The starting design was an antibody Fv modelled against a putative thioesterase from Archaeoglobales, where it sat across a patch of strands and loops.

Target sequence: MRLEIEIWFGDVDAFGHVNNVKYARFLETARAKFFLEKFGKLEPTFVIRRLEMDFLVPMFLGETAVVEMWVGNIGNTSWEFLYRITDKASGREVVRARSVQVWVDLRTNTKMPIPEDVRKVLEAERRDEE

Starting design: VH: QVQLQESGPGLVKPSETLSLTCTVSGFSINLQYWHWVRQAPGKGLEWLGVIYENVDANYNTPFTSRLTISVDTSKNQFSLKLSSVTAADTAVYYCARLKDNAFDHWGQGTLVTVSS VL: EIVLTQSPDFQSVTPKEKVTITCRASQSAGNLLHWYQQKPDQSPKLLIKHATQSVSGIPSRFSGSGSGTDFTLTINSLEAEDAATYYCQQINRGPVTFGQGTKLEIK

Predicted structure:
């Protein structure tokens, strides 16, 4: 999964740096677009158990963020998304991230095994990178 | 041990297209940012552009209309084409790897002369 | 675009002297300012990354300082093999830019 996000006034603080919270929103957009593209819907079918982010260097107003997301380890009820955010113009790496998603029954908020059709899609997007 | 090697014709006629290839060995070209930099004789270093896989290339402003950078993952190579060259495009051309936001590996460089 | 201005353009130096080279950025480069050494007919070699960080295999006589807009490369006790051209380079904003270079020669 790859997407581009133009950095705009709502994304930066008074010093012109992208607010670190906004990077988390960029990751959420990548997840949402992935499921929309693969399954045609945005209904929440999982919860985020863990989000880890390394803010390596800042981004600034007028730059374009390239968000890349792929699948890491896949468990019975959970899986990893791995992320890299880079500056489009230079290729500099800005953020590294990892999230852990758990498949749940949203009515009971109990975890359940990843459905087979979802598992097949996740396996197709898996990479052995670190 | 990562190694980068530029290759291509050393002489190009004015108005023609300069074409170079960087061969990467000791490391996969995938999922990395690859750059081209040039240096005119007796001059400083000039950044040309960057590519990530065969989908995302960005060029320095003076070159946006003439420069194409591409990747051939099957050959572990990335390439540069610069169209409509003039004598001002005579330079040593380097390929470089970006790691930890610095250029940690450079090719040996190849001189390209633009002359009739 | 961030313009990097190095000083001096050229310096003739004696072995064992301390040498300083400055790089001034037209706007903040943060700590994304790197130093390269280029000997005649060779490709550039990374000396200092992130303004101040040492690079494996580089002699300890090379050090970097500064942040933001003012940066310095220091060579403590210059050796004859250090005769080269030195470049600063930033990647804090696209496009990637280099300083014009500082040529060091041995007297």
């Amino acid at each position: 999964m790859r997407l581009e996000i133009e950095i705009w006034f709502g994304d930066v603080d008074a010093f012109g740096h992208v607010n670190n919270v906004k990077y988390a929103r960029f990751l959420e957009t990548a997840r949402a677009k992935f499921f929309l593209e693969k399954f045609g819907k945005l209904e929440p079918t999982f919860v985020i158990r863990r989000l880890e982010m390394d803010f390596l260097v800042p981004m600034f107003l007028g730059e374009t963020a390239v968000v890349e997301m792929w699948v890491g380890n896949i468990g019975n009820t959970s899986w990893e998304f791995l992320y890299r955010i880079t500056d489009k113009a230079s290729g500099r790496e800005v953020v590294r991230a990892r999230s852990v998603q758990v498949w749940v029954d949203l009515r009971t908020n109990t975890k359940m095994p990843i459905p087979e059709d979802v598992r097949k899609v996740l396996e197709a997007e898996r990479r052995d990178e670190e | 041990q990562v190694q980068l090697q530029e290759s291509g014709p050393g002489l190009v006629k004015p108005s023609e297209t300069l074409s170079l290839t960087c061969t990467v060995s000791g490391f996969s070209i995938n999922l990395q940012y690859w750059h081209w930099v040039r240096q005119a004789p007796g001059k400083g270093l000039e950044w040309l552009g960057v590519i990530y896989e065969n989908v995302d290339a960005n060029y320095n402003t003076p070159f946006t209309s003439r420069l194409t950078i591409s990747v051939d993952t099957s050959k572990n190579q990335f390439s540069l084409k610069l169209s409509s060259v003039t004598a001002a495009d005579t330079a040593v051309y380097y390929c470089a790897r970006l790691k930890d936001n610095a250029f940690d590996h450079w090719g040996q460089g190849t001189l390209v002369t633009v002359s009739s | 675009e961030i313009v990097l201005t190095q000083s001096p353009d050229f310096q003739s130096v004696t072995p064992k002297e301390k040498v300083t080279i400055t790089c001034r950025a037209s706007q903040s480069a943060g700590n994304l300012l790197h130093w390269y050494q280029q000997k005649p007919d060779q490709s550039p070699k990374l000396l200092i990354k992130h303004a101040t960080q040492s690079v494996s295999g580089i002699p300890s006589r090379f050090s970097g300082s500064g942040s933001g807009t003012d940066f310095t490369l220091t060579i403590n006790s210059l050796e004859a093999e250090d005769a080269a051209t030195y470049y600063c380079q930033q990647i804090n904003r696209g496009p990637v830019t280099f300083g014009q270079g500082t040529k060091l020669e041995i007297k």

All the structures and binding outcomes described here came from computation, and none was measured. Binder residues carry the prefix H: for the heavy chain or L: for the light chain, and target residues carry none. Numbering runs sequentially along each chain.

The target loop from Lys88 to Glu93 lay at the centre of the site, met by H:Tyr33, H:Asp56, H:Asn58, H:Leu98, H:Asn101 and L:Ile91. On one side, the heavy chain made hydrogen bonds to the strand residues Glu68, Arg84 and Thr86. On the other, L:Leu32 rested against Val57, while L:Asn92 and L:Arg93 touched Phe60.

The first round tried L:Arg93Met, which ranked worse than the starting design. In CDR-L3, the arginine had lain against Phe60, and with methionine the binder could not be placed reliably. Methionine keeps a long, flexible chain but lacks the flat, charged group that can pair with an aromatic ring, which may have been what mattered. The arginine stayed.

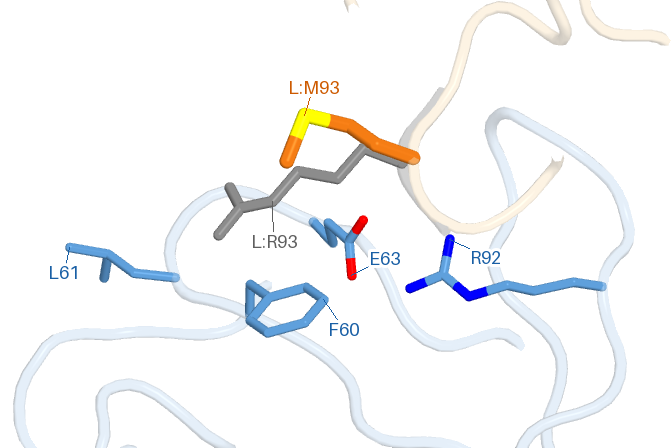
L:Arg93Met is shown near Phe60, Leu61, Glu63 and Arg92, with the old side chain in gray, the new one in orange and target residues in blue. Each close-up shows one of several predicted models, with close polar atoms joined by dashes; the text follows the consensus of the predictions, so the two can differ.

Next came H:Asn58Ser, and the calculation favored it. The asparagine in CDR-H2 had simply rested on Ala89. Serine kept that contact and added a hydrogen bond to the backbone of Lys88. Its short side chain probably placed a polar group at a better distance from the loop's main chain. This variant became the best design so far.

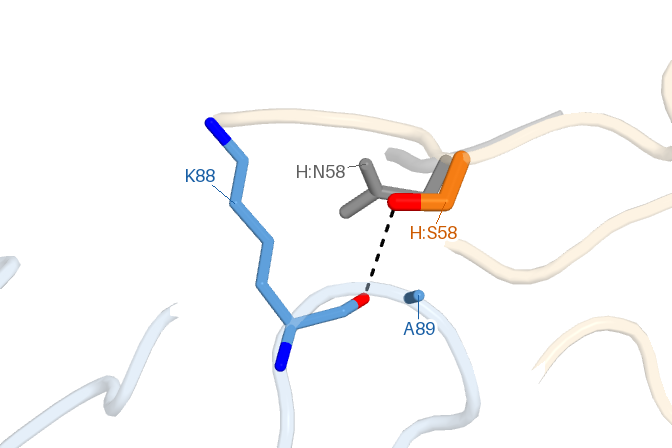
H:Asn58Ser is shown beside the target's Lys88 and Ala89.

On that background, L:Leu32Val ranked better and was carried forward. Both side chains touched Val57 from CDR-L1, so the direct contact did not explain the gain. Elsewhere, L:Asn92 reached Pro58, and H:Asp100 formed a salt bridge with Arg96 while approaching the like charge of Glu93. H:Glu53 moved away from the similarly charged Glu68, and H:Leu98 eased off Gly91. The more compact valine may have let the whole Fv settle a little differently.

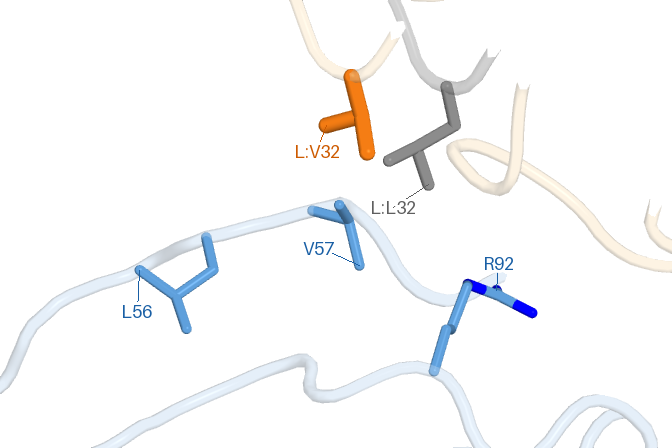
L:Leu32Val is shown with the target's Leu56, Val57 and Arg92.

The fourth round, L:Gly94Thr, left the ranking about where it was. Glycine had only grazed Glu63, Ser90 and Arg92. Threonine hydrogen-bonded to Asp87, Ser90 and Arg92 and touched Ala89, while H:Leu98 returned to Gly91. Polar groups must give up water to bond with each other, and that cost may have cancelled the benefit. The substitution was not kept.

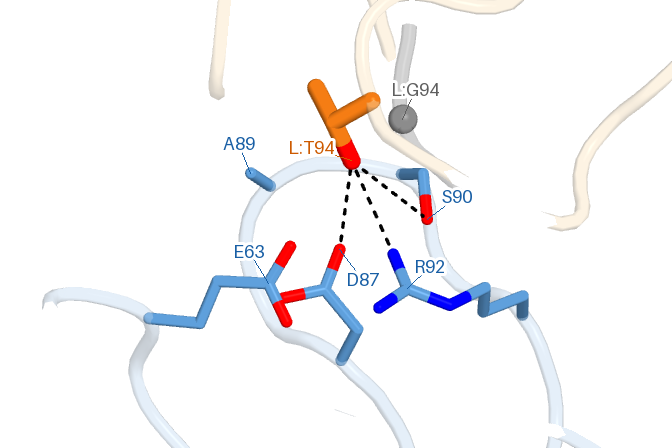
L:Gly94Thr is shown among the target's Glu63, Asp87, Ala89, Ser90 and Arg92.

H:Leu31Phe, in CDR-H1, ranked about level with the best design so far. Either residue leaned on Arg127 and used its own backbone to hydrogen-bond to Arg84. A backbone bond needs no particular side chain, and the ring found no new partner, which fitted the unchanged result. Leucine remained in place for the next round.

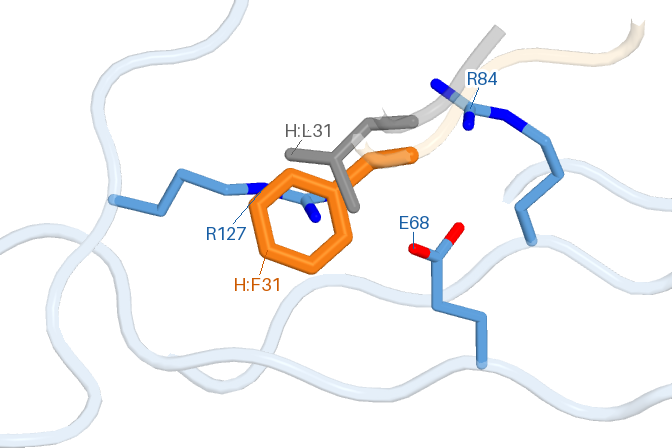
H:Leu31Phe is shown next to the target's Glu68, Arg84 and Arg127.

The sixth round tested L:Asn92Ile, which was expected neither to help nor to hurt. Asparagine had touched Pro58, whereas isoleucine spread across Val57, Pro58 and Phe60 and kept the backbone hydrogen bond to the target's Arg92. Meanwhile H:Asp100 lost both its salt bridge with Arg96 and its unfavorable closeness to Glu93. A nonpolar side chain was a chemical match for this patch, but the wider coverage brought no net gain, and it was set aside.

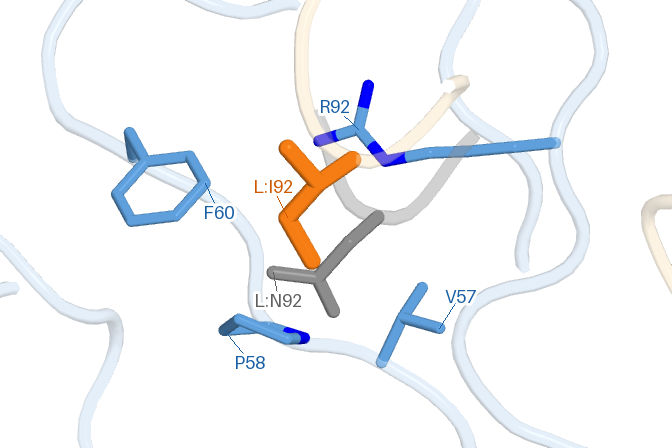
L:Asn92Ile is shown against the target's Val57, Pro58, Phe60 and Arg92.

At the same position, L:Asn92Leu made little difference to the ranking. Leucine retained the Pro58 contact and the backbone bond and added Phe60, while H:Leu98 again met Gly91. As with isoleucine, extra aliphatic surface here did not appear to be enough, so the best design so far was unchanged.

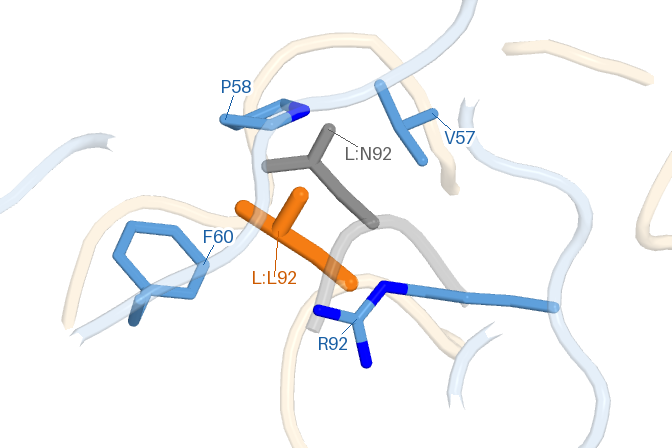
L:Asn92Leu is shown with the target's Val57, Pro58, Phe60 and Arg92.

The eighth round introduced L:Ile91Trp, which the calculation strongly disfavored. Isoleucine had fitted against Ser90 and Arg92 in the central loop, and the tryptophan variant gave no dependable binding arrangement. The likeliest reading was that a large, rigid indole had no room so close to the loop. Isoleucine was retained.

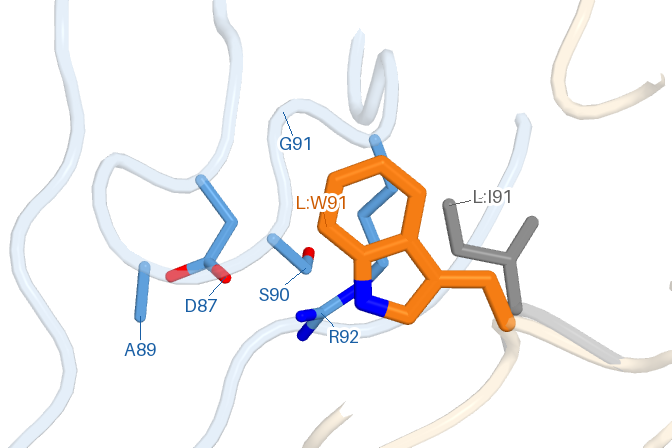
L:Ile91Trp is laid onto the earlier design's pose, beside the target's Asp87, Ala89, Ser90, Gly91 and Arg92.

The pair H:Tyr33Asn + H:Leu98Asn ranked worse and was dropped. The tyrosine had hydrogen-bonded to Thr86 and covered both Thr86 and Gly91, while the leucine had only brushed the loop. Both asparagines bonded to the backbone of Gly91, and H:Asn33 still touched that residue, but the hold on Thr86 was gone. H:Tyr52 also left Glu68 for Asp87 and Lys88, H:Val50 lost Ser90, and the backbone of H:Asn30 bonded to Arg2. The new polar contacts apparently did not repay the lost packing, although neither substitution could be blamed alone.

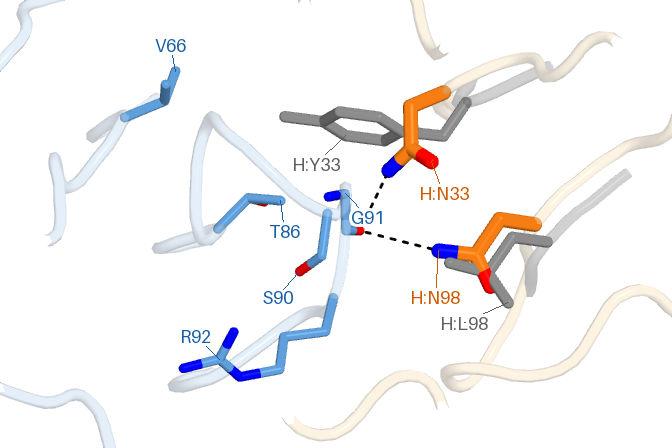
H:Tyr33Asn + H:Leu98Asn is shown with the target's Val66, Thr86, Ser90, Gly91 and Arg92.

In the tenth round, L:Val32Tyr was expected to hurt. Valine had touched Val57, and tyrosine extended that contact to Leu56 and Pro58. However, the salt bridges from H:Asp56 to Lys88 and from H:Asp100 to Arg96 disappeared, as did the closeness of H:Asp100 to Glu93. Since valine had also outranked leucine, bulk here may have disturbed the seating of the rest of the Fv. Valine stayed.

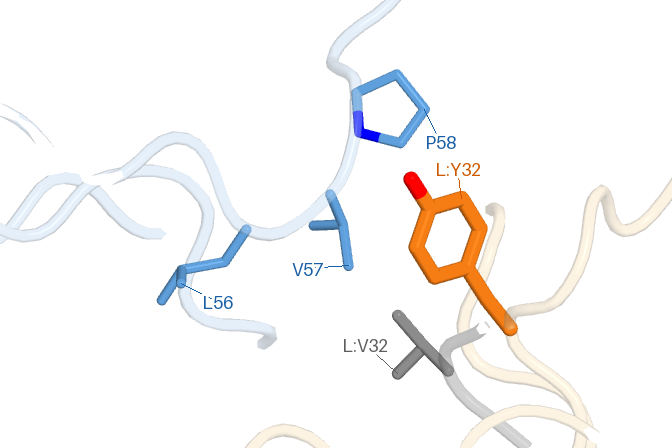
L:Val32Tyr is shown beside the target's Leu56, Val57 and Pro58.

H:Leu98Ala, in CDR-H3, ranked far worse. The leucine had made only glancing contact with Ser90, Gly91 and Arg92, yet with alanine no convincing complex emerged. Such light contacts did not account for so large a loss. Leucine may have supported the shape of CDR-H3 or filled space next to the target loop, and it was left in place.

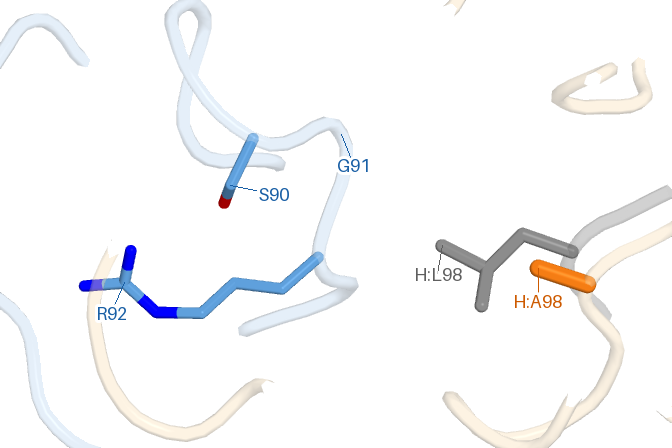
H:Leu98Ala is shown near the target's Ser90, Gly91 and Arg92.

The twelfth round combined H:Leu31Phe + L:Asn92Phe, which ranked better and became the best design so far. H:Phe31 kept the leucine's contacts with Arg84 and Arg127. L:Phe92 widened the asparagine's contact with Pro58 to include Val57 and Phe60 and preserved the backbone bond to Arg92, while H:Asp100 parted from Arg96 and Glu93. Because H:Leu31Phe alone had been neutral, the gain plausibly involved L:Phe92, but that substitution was never tried by itself. Isoleucine had reached the same partners without benefit, so a flat ring may have fitted the proline and phenylalanine better, or the two substitutions may have worked together.

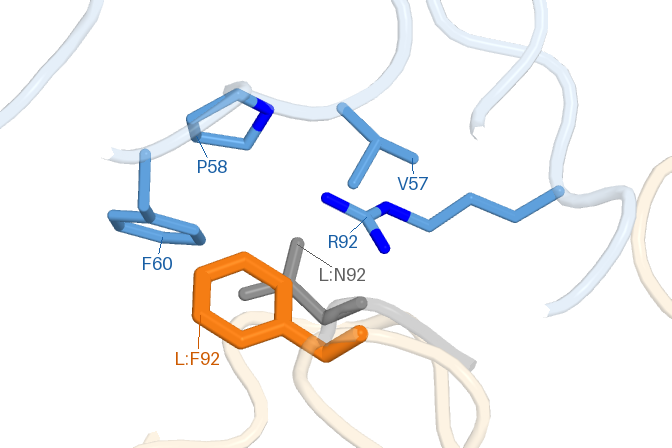
L:Asn92Phe is shown against the target's Val57, Pro58, Phe60 and Arg92.

From there, H:Leu98Trp was heavily disfavored by the calculation. Leucine had rested on Gly91 in this design, but the variant adopted a different pose, with the tryptophan against the target's Trp8. The indole was probably too large for the original arrangement. Taken with the alanine result, this suggested a narrow tolerance for size, and leucine was kept.

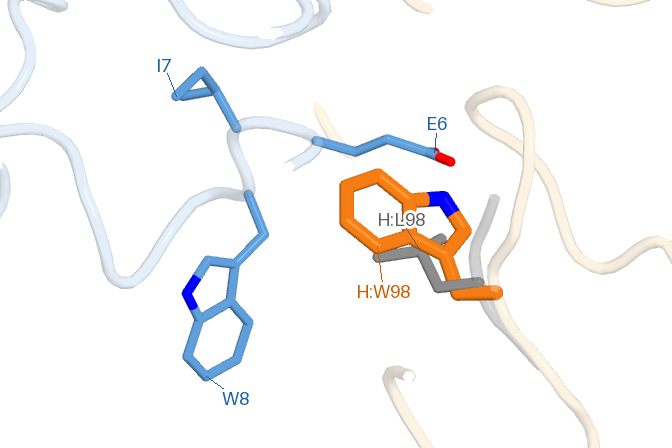
H:Leu98Trp is shown with the old binder laid onto the new pose, near the target's Glu6, Ile7 and Trp8.

With H:Phe27Thr, the ranking hardly moved. The phenylalanine in CDR-H1 had touched Glu130, whereas threonine made no lasting contact with the target, and H:Asp56 no longer packed against Lys88. Those contacts seemed to contribute little. The substitution was not adopted.

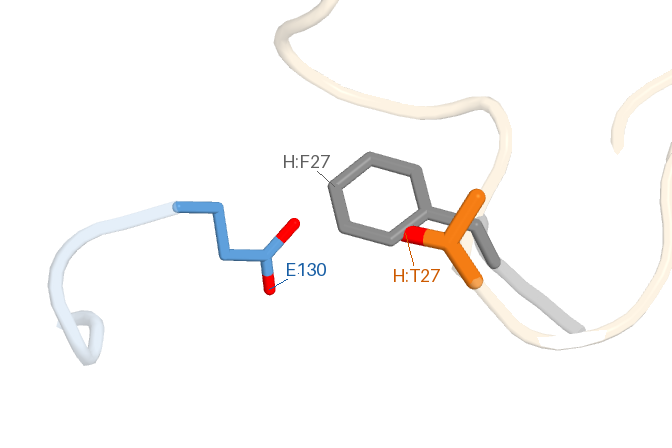
H:Phe27Thr is shown beside the target's Glu130.

The best design overall came from the twelfth round and carried H:Leu31Phe + H:Asn58Ser + L:Leu32Val + L:Asn92Phe. It ranked far better than the start, and its interface was predicted with moderate confidence.

Final design: VH: QVQLQESGPGLVKPSETLSLTCTVSGFSINFQYWHWVRQAPGKGLEWLGVIYENVDASYNTPFTSRLTISVDTSKNQFSLKLSSVTAADTAVYYCARLKDNAFDHWGQGTLVTVSS VL: EIVLTQSPDFQSVTPKEKVTITCRASQSAGNVLHWYQQKPDQSPKLLIKHATQSVSGIPSRFSGSGSGTDFTLTINSLEAEDAATYYCQQIFRGPVTFGQGTKLEIK

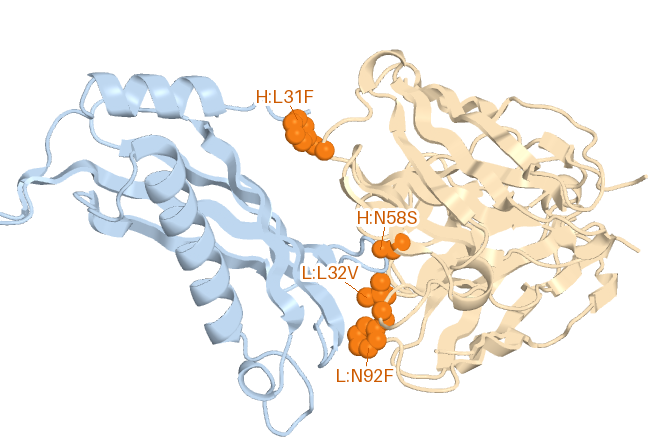
The whole final complex is shown with the target in pale blue, the binder in pale orange and the side chains that differ from the start as orange spheres.

Against this target, the predictions favored a close fit around the loop from Lys88 to Glu93. That meant medium-sized aliphatic side chains at H:Leu98 and L:Ile91, and a small polar one at H:Ser58 to reach the backbone of Lys88. H:Tyr33 and H:Tyr52 supplied rings and hydrogen bonds at Thr86 and Glu68, though neither was varied alone. At the nonpolar patch of Val57, Pro58 and Phe60, the preferred arrangement was a compact L:Val32, a retained L:Arg93 and an aromatic L:Phe92, the last in company with H:Phe31.

The predictions disfavored tryptophan in place of L:Ile91 or H:Leu98, trimming H:Leu98 to alanine, exchanging H:Tyr33 and H:Leu98 together for asparagines, enlarging L:Val32, and replacing L:Arg93 with methionine. Added contacts alone were a poor guide, and the favored side chains were those that appeared to suit the available space while preserving the hold on the central loop.